An aspartate sits beside a phenylalanine in a loop of the target, a CARD domain-containing protein from Pseudocrenilabrinae, and the neighbouring helices complete the site. The binder is a nanobody, numbered sequentially along its chain rather than by an antibody scheme. All structures and effects described here come from computation, with nothing measured.

Target sequence: FAGASVAKNHFVDERRSKLIQRVSNITPILDDLLQKDFIDEEVYADIRAHKTSQEKMRNLLSHIVKDGDTSKEAFYQVLRKHQKMLIENLIQNSTK

Starting nanobody: EVQLVESGGGLVQAGGSLRLSCVASGITISSRTMAWYRQPPGNERDWVATIRDDFIIYADSVKGRFTVSRDNAKNTLYLQMNSLEPEDTATYYCWDRKSKIWGQGTLVTVSS

Co-folded model of the target and the binder:
């Protein structure tokens, strides 16, 4: 369990619960990550097989965090593109 | 067979600039997600930057000082390094995300 501690430096780690709760349309995010080679077809299909947005996001975040800082930063930028209002809100709340 | 060959490393004083090149063969870099990594002496390899088309991301430690670019006609990836600090001393590698192939690396030494 100690080795499973999430680094607190990256936005996607710090807002994991909010991202799971609030991101509902994940398909454009998955398409973009696939096109950029941050997930492969197997992961893409597996995530899409989940029934709820929460389970899709939970599974995606697990993959992203395991893959490391490059994938976290790529995911953050893809989120900012497709979920602009939500991400701006989450940034504002953190800085205040 | 994918091959990546880095060049342009050398000794530079703090505050200086250096441009690294990565010549690719066996792939077309304009259709790839490419990255720069660096390995400081005695340490693990650290991510520096990634480029795919107009999507470019940087590690926080280099943001604002380093710029990635490409010359598609030469199938070459570049890393422009400005405002160099001794902490930037490392062997720099380019990497093709899809093939997982690394270059041989080029050594950058930044003296104070």
């Amino acid at each position: 369990f100690a080795g499973a501690s999430v680094a607190k430096n990256h936005f996607v780690d710090e807002r994991r619960s909010k991202l799971i709760q609030r991101v509902s349309n994940i398909t454009p995010i998955l398409d973009d990550l696939l096109q950029k080679d941050f997930i492969d077809e197997e992961v893409y299909a597996d995530i899409r097989a989940h029934k709820t947005s929460q389970e899709k996001m939970r599974n995606l975040l697990s993959h992203i965090v395991k893959d490391g800082d490059t994938s976290k930063e790529a995911f953050y930028q893809v989120l900012r593109k497709h979920q602009k209002m939500l991400i701006e809100n989450l940034i504002q709340n953190s800085t205040k | 067979e994918v091959q990546l060959v880095e060049s342009g490393g050398g000794l530079v004083q703090a505050g200086g600039s250096l441009r690294l090149s990565c010549v690719a063969s066996g792939i077309t870099i304009s259709s790839r997600t490419m990255a720069w990594y660096r390995q400081p002496p005695g340490n693990e390899r650290d991510w520096v930057a990634t480029i795919r088309d107009d999507f470019i991301i940087y590690a926080d430690s280099v943001k604002g000082r380093f710029t990635v670019s490409r010359d598609n006609a030469k199938n070459t990836l570049y890393l422009q390094m400005n405002s160099l600090e001794p902490e930037d001393t490392a062997t720099y590698y380019c990497w093709d995300r899809k093939s997982k192939i690394w270059g041989q690396g080029t050594l950058v030494t930044v003296s104070s």

At the outset, the binder's Thr33, Arg52 and Arg97 meet the loop around the target's Asp37 and Phe38, while its Trp47, Phe55 and Ile57 rest on helical surface. Each mutant is built on, and compared with, the template, meaning the best design so far.

The first mutant combines T33V, I57L and R97A. Thr33 in CDR1 hydrogen-bonds to the backbone of the target's Lys36 and touches Phe38, and Ile57 in CDR2 lies against the target's Glu73, Ala74 and Gln77. Arg97 in CDR3 contacts the target's Asp37 and Phe38, hydrogen-bonds to the Asp37 backbone and Ser71, and forms a salt bridge with Asp67. The edits are predicted to impair binding severely. No reliable pose emerges, plausibly because valine and alanine cannot supply those polar bonds.

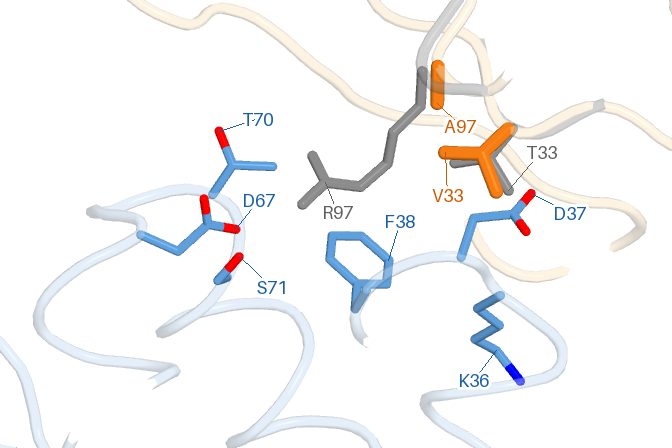
R97A and T33V laid onto the template's pose near the target's Lys36, Asp37, Phe38 and Asp67, with old side chains gray, new ones orange and target residues blue. Here and below, any dashes link polar atoms that lie close in one sampled model; only those that persist from model to model count as bonds in the text.

S31D in CDR1 and I56K in CDR2 replace residues with no lasting target contact. This pair is predicted to improve binding and enters the template. Neither new side chain engages the target, but the binder's framework Lys63 gains a salt bridge to the target's Glu73. The benefit may be indirect, and cannot be assigned to either edit.

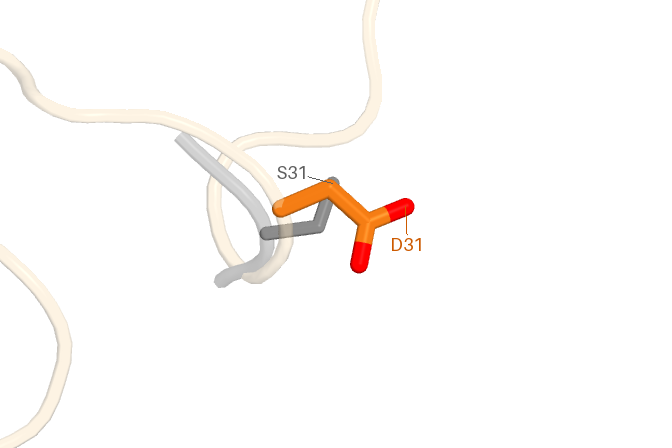
S31D, with no target residue near enough to draw.

F55L shrinks the CDR2 ring that lies on the target's Lys36, Ala74 and Gln77, while R97Y replaces the arginine paired with the target's Asp67. The predicted effect is strongly deleterious. The complex is too uncertain to read, but tyrosine has no positive charge for the aspartate, and leucine offers less flat surface than phenylalanine.

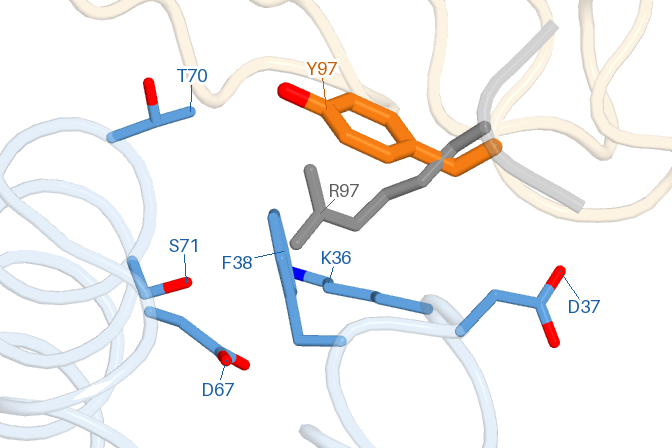
R97Y near the target's Asp37, Phe38, Asp67 and Ser71.

Another mutant pairs R97Y with F55V, altering the same salt bridge and the same ring contacts. It too is predicted to impair binding greatly, and has no dependable pose. Since both mutants carry Tyr97, they say little about leucine versus valine at position 55.

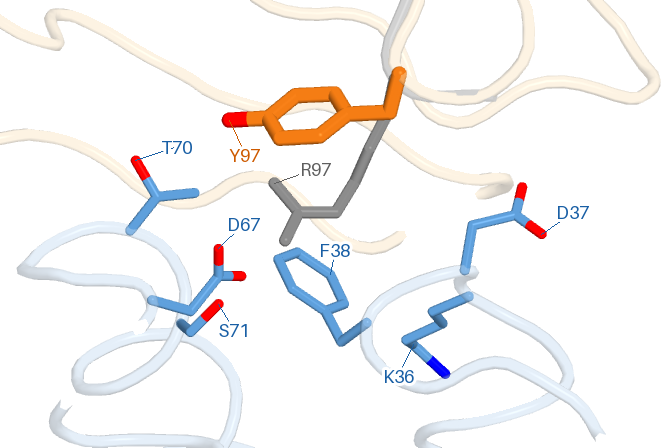
R97Y laid onto the template's pose, near the target's Asp37, Phe38 and Asp67.

T33Q lengthens the residue bonded to the target's Lys36 backbone, and F55D puts an acid in place of the ring over the target's Ala74. Together they are predicted to be highly deleterious. The binder finds no clear placement even with Arg97 intact. Glutamine may overreach a short hydrogen bond, and aspartate would be costly to bury against a methyl group.

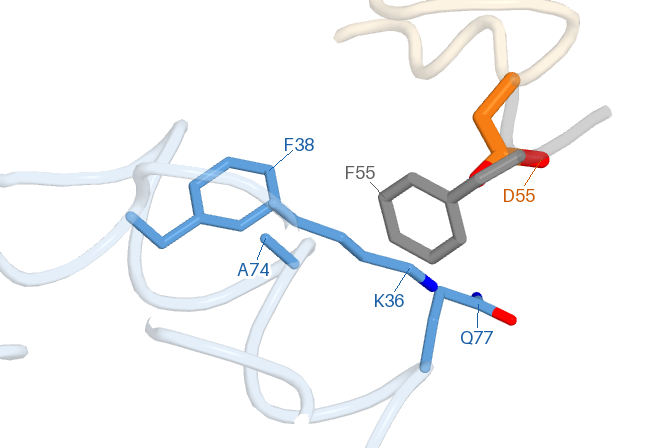
F55D beside the target's Lys36, Phe38, Ala74 and Gln77.

Next come I57D, Y58W and R97S. Ile57 and Tyr58 of CDR2 both meet the target's Glu73, the tyrosine only faintly, and Arg97 spans the target's Asp37 and Asp67. Binding is predicted to be badly impaired. With no trustworthy pose, the likely reason is electrostatic: the mutant brings an acid toward Glu73 while removing a positive charge from an acidic site.

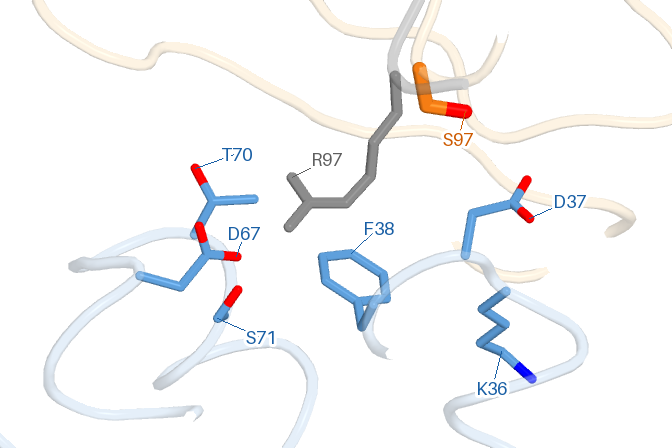
R97S laid onto the template's pose, near the target's Asp37, Asp67 and Ser71.

T50L enlarges a CDR2 residue that grazes the target's Phe38 and Thr70, and F55G removes the side chain covering the target's Lys36, Ala74 and Gln77. Here the prediction is sharply deleterious, and the docking becomes uncertain. Glycine probably leaves that patch bare and loosens the loop, though leucine could also crowd its neighbours.

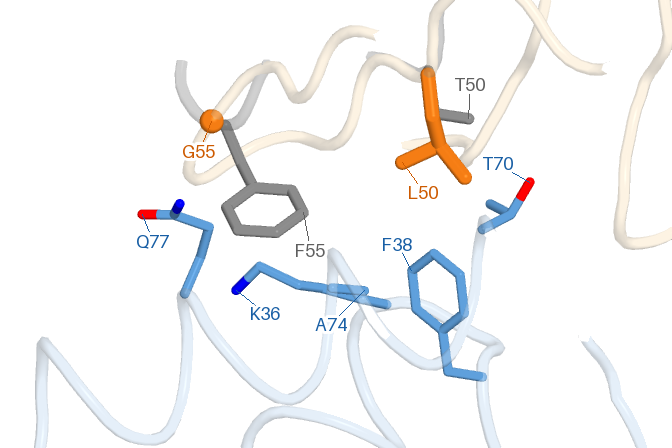
F55G and T50L laid onto the template's pose, near the target's Phe38, Thr70, Ala74 and Gln77.

R32H, T50V and K98M are tried together. Arg32 in CDR1 has no steady partner, Thr50 brushes the target's Phe38 and Thr70, and Lys98 in CDR3 just reaches the target's Asp37. The combination is predicted to be beneficial and becomes the template. His32 stays free of the target and Val50 keeps the same light touch, but Met98 now packs against Asp37. The binder's Thr33 also gains a hydrogen bond to Asp37 while leaving Phe38. A closer fit around the aspartate may explain the gain, although no edit is tested alone.

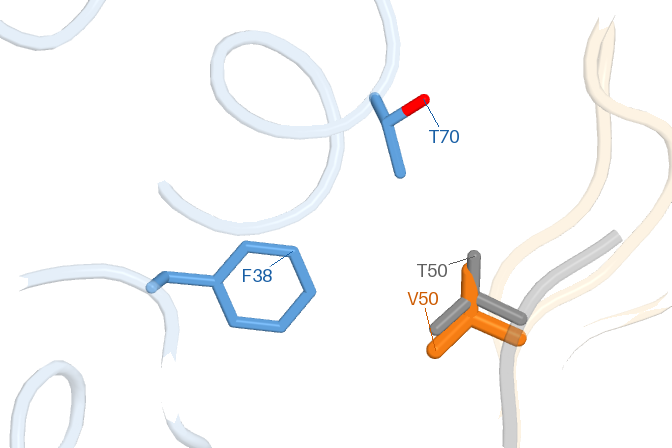
T50V next to the target's Phe38 and Thr70.

D53N neutralises a CDR2 residue at the fringe of the target's Gln35, and I57Y places a ring where isoleucine meets the target's Glu73, Ala74 and Gln77. This mutant is predicted to impair binding heavily. It has no convincing pose. Tyrosine may be too bulky so close to the helix, but a contribution from Asn53 cannot be excluded.

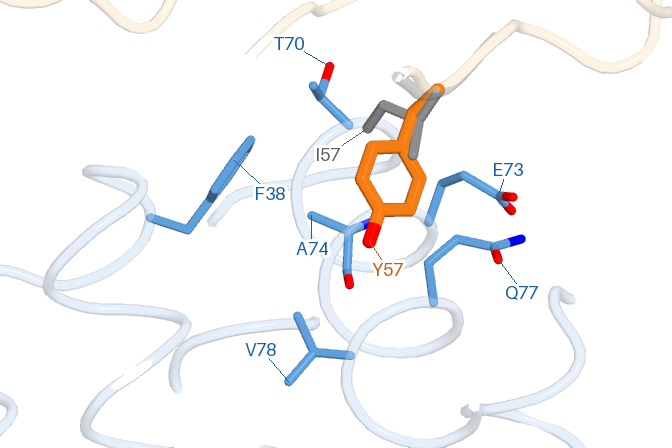
I57Y laid onto the template's pose, near the target's Glu73, Ala74, Gln77 and Val78.

T33R and R52H both act at the target's loop. Thr33 now hydrogen-bonds to the Lys36 backbone and to Asp37, while Arg52 of CDR2 lies along the target's Gln35 and Lys36 and forms a salt bridge with Asp37. A strongly deleterious effect is predicted, with no settled complex. Histidine is shorter and mostly uncharged, and an arginine at position 33 probably lacks the room to take over the salt bridge.

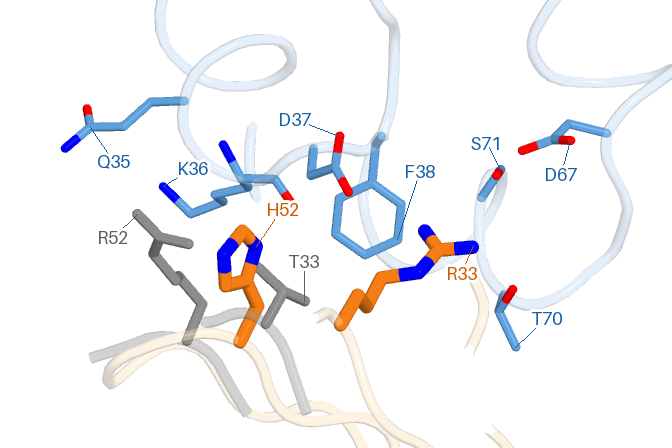
T33R and R52H around the target's Gln35, Lys36, Asp37 and Phe38.

With T33P, Y58N and R97K, the residues replaced are the threonine bonded to the target's loop, the tyrosine skimming its Glu73 and the arginine paired with its Asp67. They are predicted to impair binding drastically. The pose is unresolved, although lysine preserves the charge. Proline lacks threonine's hydroxyl and restricts the backbone, which could disturb CDR1.

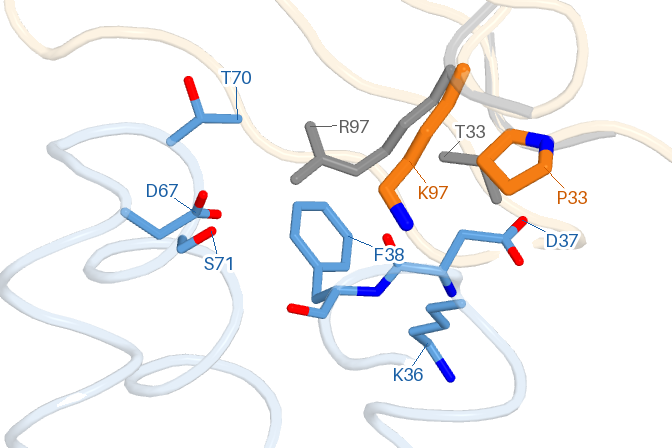
R97K and T33P laid onto the template's pose, near the target's Lys36, Asp37 and Asp67.

R52L, F55D and M98Y change two residues that contact the target's Asp37, along with the ring on its Lys36, Ala74 and Gln77. The set is predicted to be very deleterious, and no credible arrangement results. Losing a salt bridge and a nonpolar surface at once could account for this, leaving the effect of Tyr98 unknown.

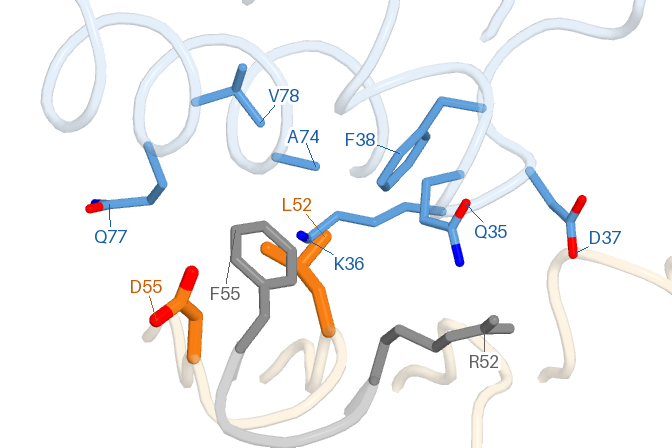
R52L and F55D near the target's Lys36, Asp37, Ala74 and Gln77.

D31S restores the original serine at a position without steady contacts. It comes with T33V, at the hydrogen bonds to the target's Lys36 and Asp37, and I57L, on the helix around the target's Ala74. Binding is predicted to be greatly impaired. The pose is again indeterminate, so the loss of Arg97 need not be the whole explanation for the first mutant, which shares T33V and I57L.

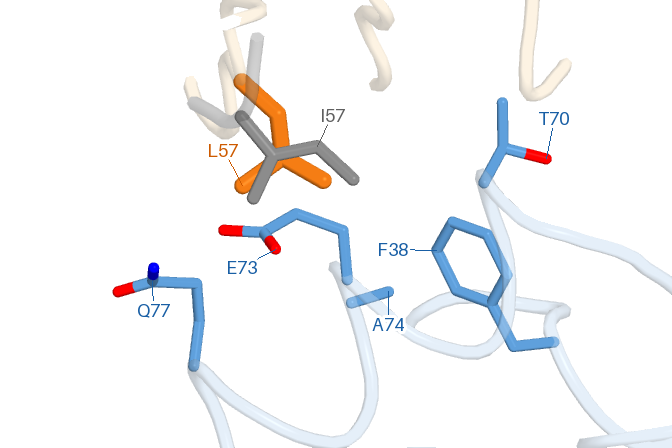
I57L beside the target's Glu73, Ala74 and Gln77.

F55L and I57V trim the two side chains that share the target's Ala74 and Gln77. Though chemically conservative, they are predicted to be severely deleterious. No firm pose remains despite every polar residue being kept, suggesting that this patch needs size and shape as well as hydrophobicity.

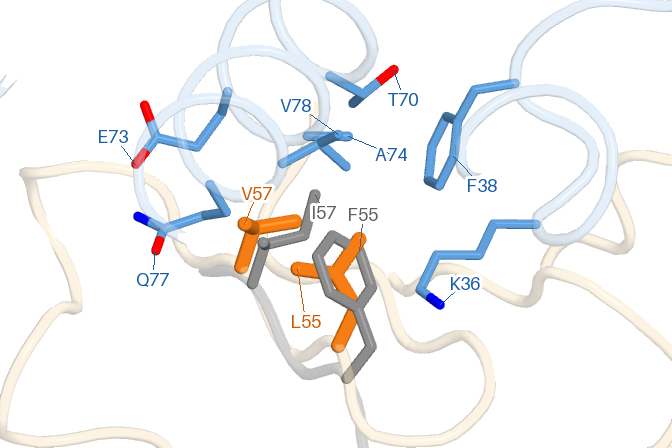
F55L and I57V facing the target's Lys36, Glu73, Ala74 and Gln77.

R52K and R97K swap the arginines paired with the target's Asp37 and Asp67, while I57R replaces the isoleucine against its Glu73 and Ala74. The mutant is predicted to impair binding by a wide margin, and its position on the target is unclear. Added positive charge seems insufficient: lysine lacks arginine's broad hydrogen-bonding head, and Arg57 may fit the helix poorly.

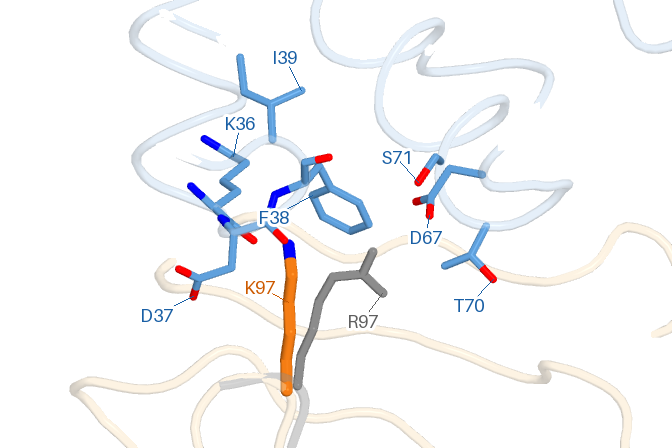
R97K laid onto the template's pose, near the target's Asp37, Phe38 and Asp67.

T33V and R97K are also tested as a pair, replacing the threonine bonded to the target's Lys36 and Asp37 and the arginine linking its Asp37 backbone to Asp67. They are predicted to be deleterious, though less so than earlier mutants containing either edit. Val33 packs against the target's Asp37 and Phe38, and Lys97 keeps Phe38 and the Asp67 salt bridge, but both lose their hydrogen bonds. The binder's Met98 leaves Asp37, and its Asp46 comes near the like-charged Asp69 of the target. New packing by the binder's Val50 on Thr70 and Phe55 on Phe38 apparently cannot compensate. Because a pose survives, the companion edits probably contributed to those earlier, larger losses.

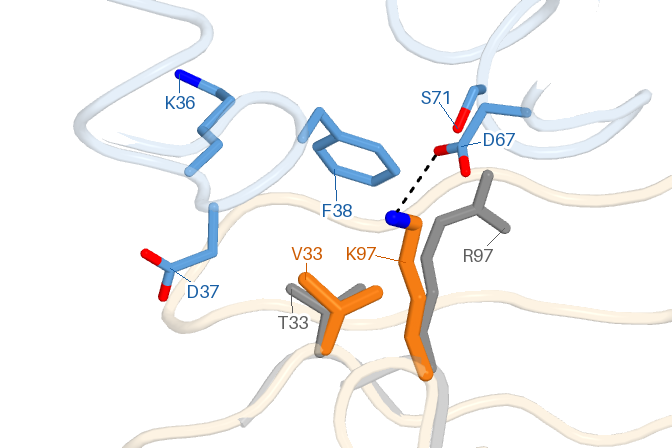
R97K and T33V near the target's Lys36, Asp37, Phe38 and Asp67, with the template laid onto the new pose.

The best design carries S31D, R32H, T50V, I56K and K98M. It is predicted to bind much better than the starting nanobody, with moderate confidence in the modelled interface.

Final nanobody: EVQLVESGGGLVQAGGSLRLSCVASGITISDHTMAWYRQPPGNERDWVAVIRDDFKIYADSVKGRFTVSRDNAKNTLYLQMNSLEPEDTATYYCWDRMSKIWGQGTLVTVSS

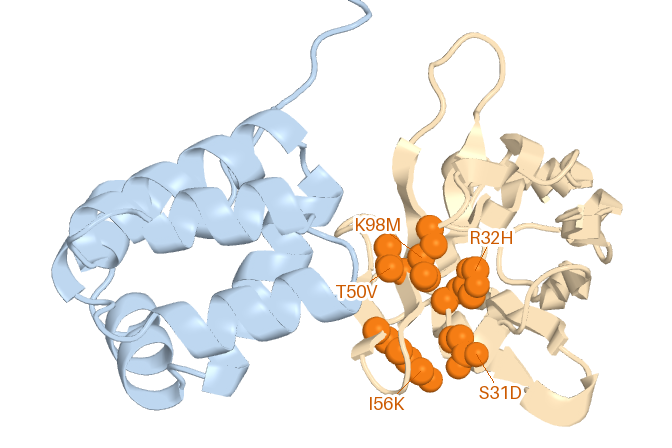
The final complex, with the target pale blue, the binder pale orange and side chains that differ from the start as orange spheres.

For this target, the predictions favor a binder that surrounds Asp37: a small hydrogen-bonding threonine at position 33, an arginine at 52 for the salt bridge, and an arginine at 97 that holds the loop backbone while reaching the target's Asp67. Met98 adds packing there. On the helix, they favor an aromatic Phe55 and a branched Ile57 over the target's Ala74 and Gln77, with framework Trp47 on the target's Asp69, Thr70 and Glu73, and Lys63 paired with Glu73.

Because edits always come in groups, these preferences are inferences. Still, every mutant altering binder position 33, 52, 55, 57 or 97 is predicted to impair binding. The computed results argue against removing the loop's hydrogen bonds and against shrinking, enlarging or charging the helix-facing pair, and favor editing residues that start with little or no target contact.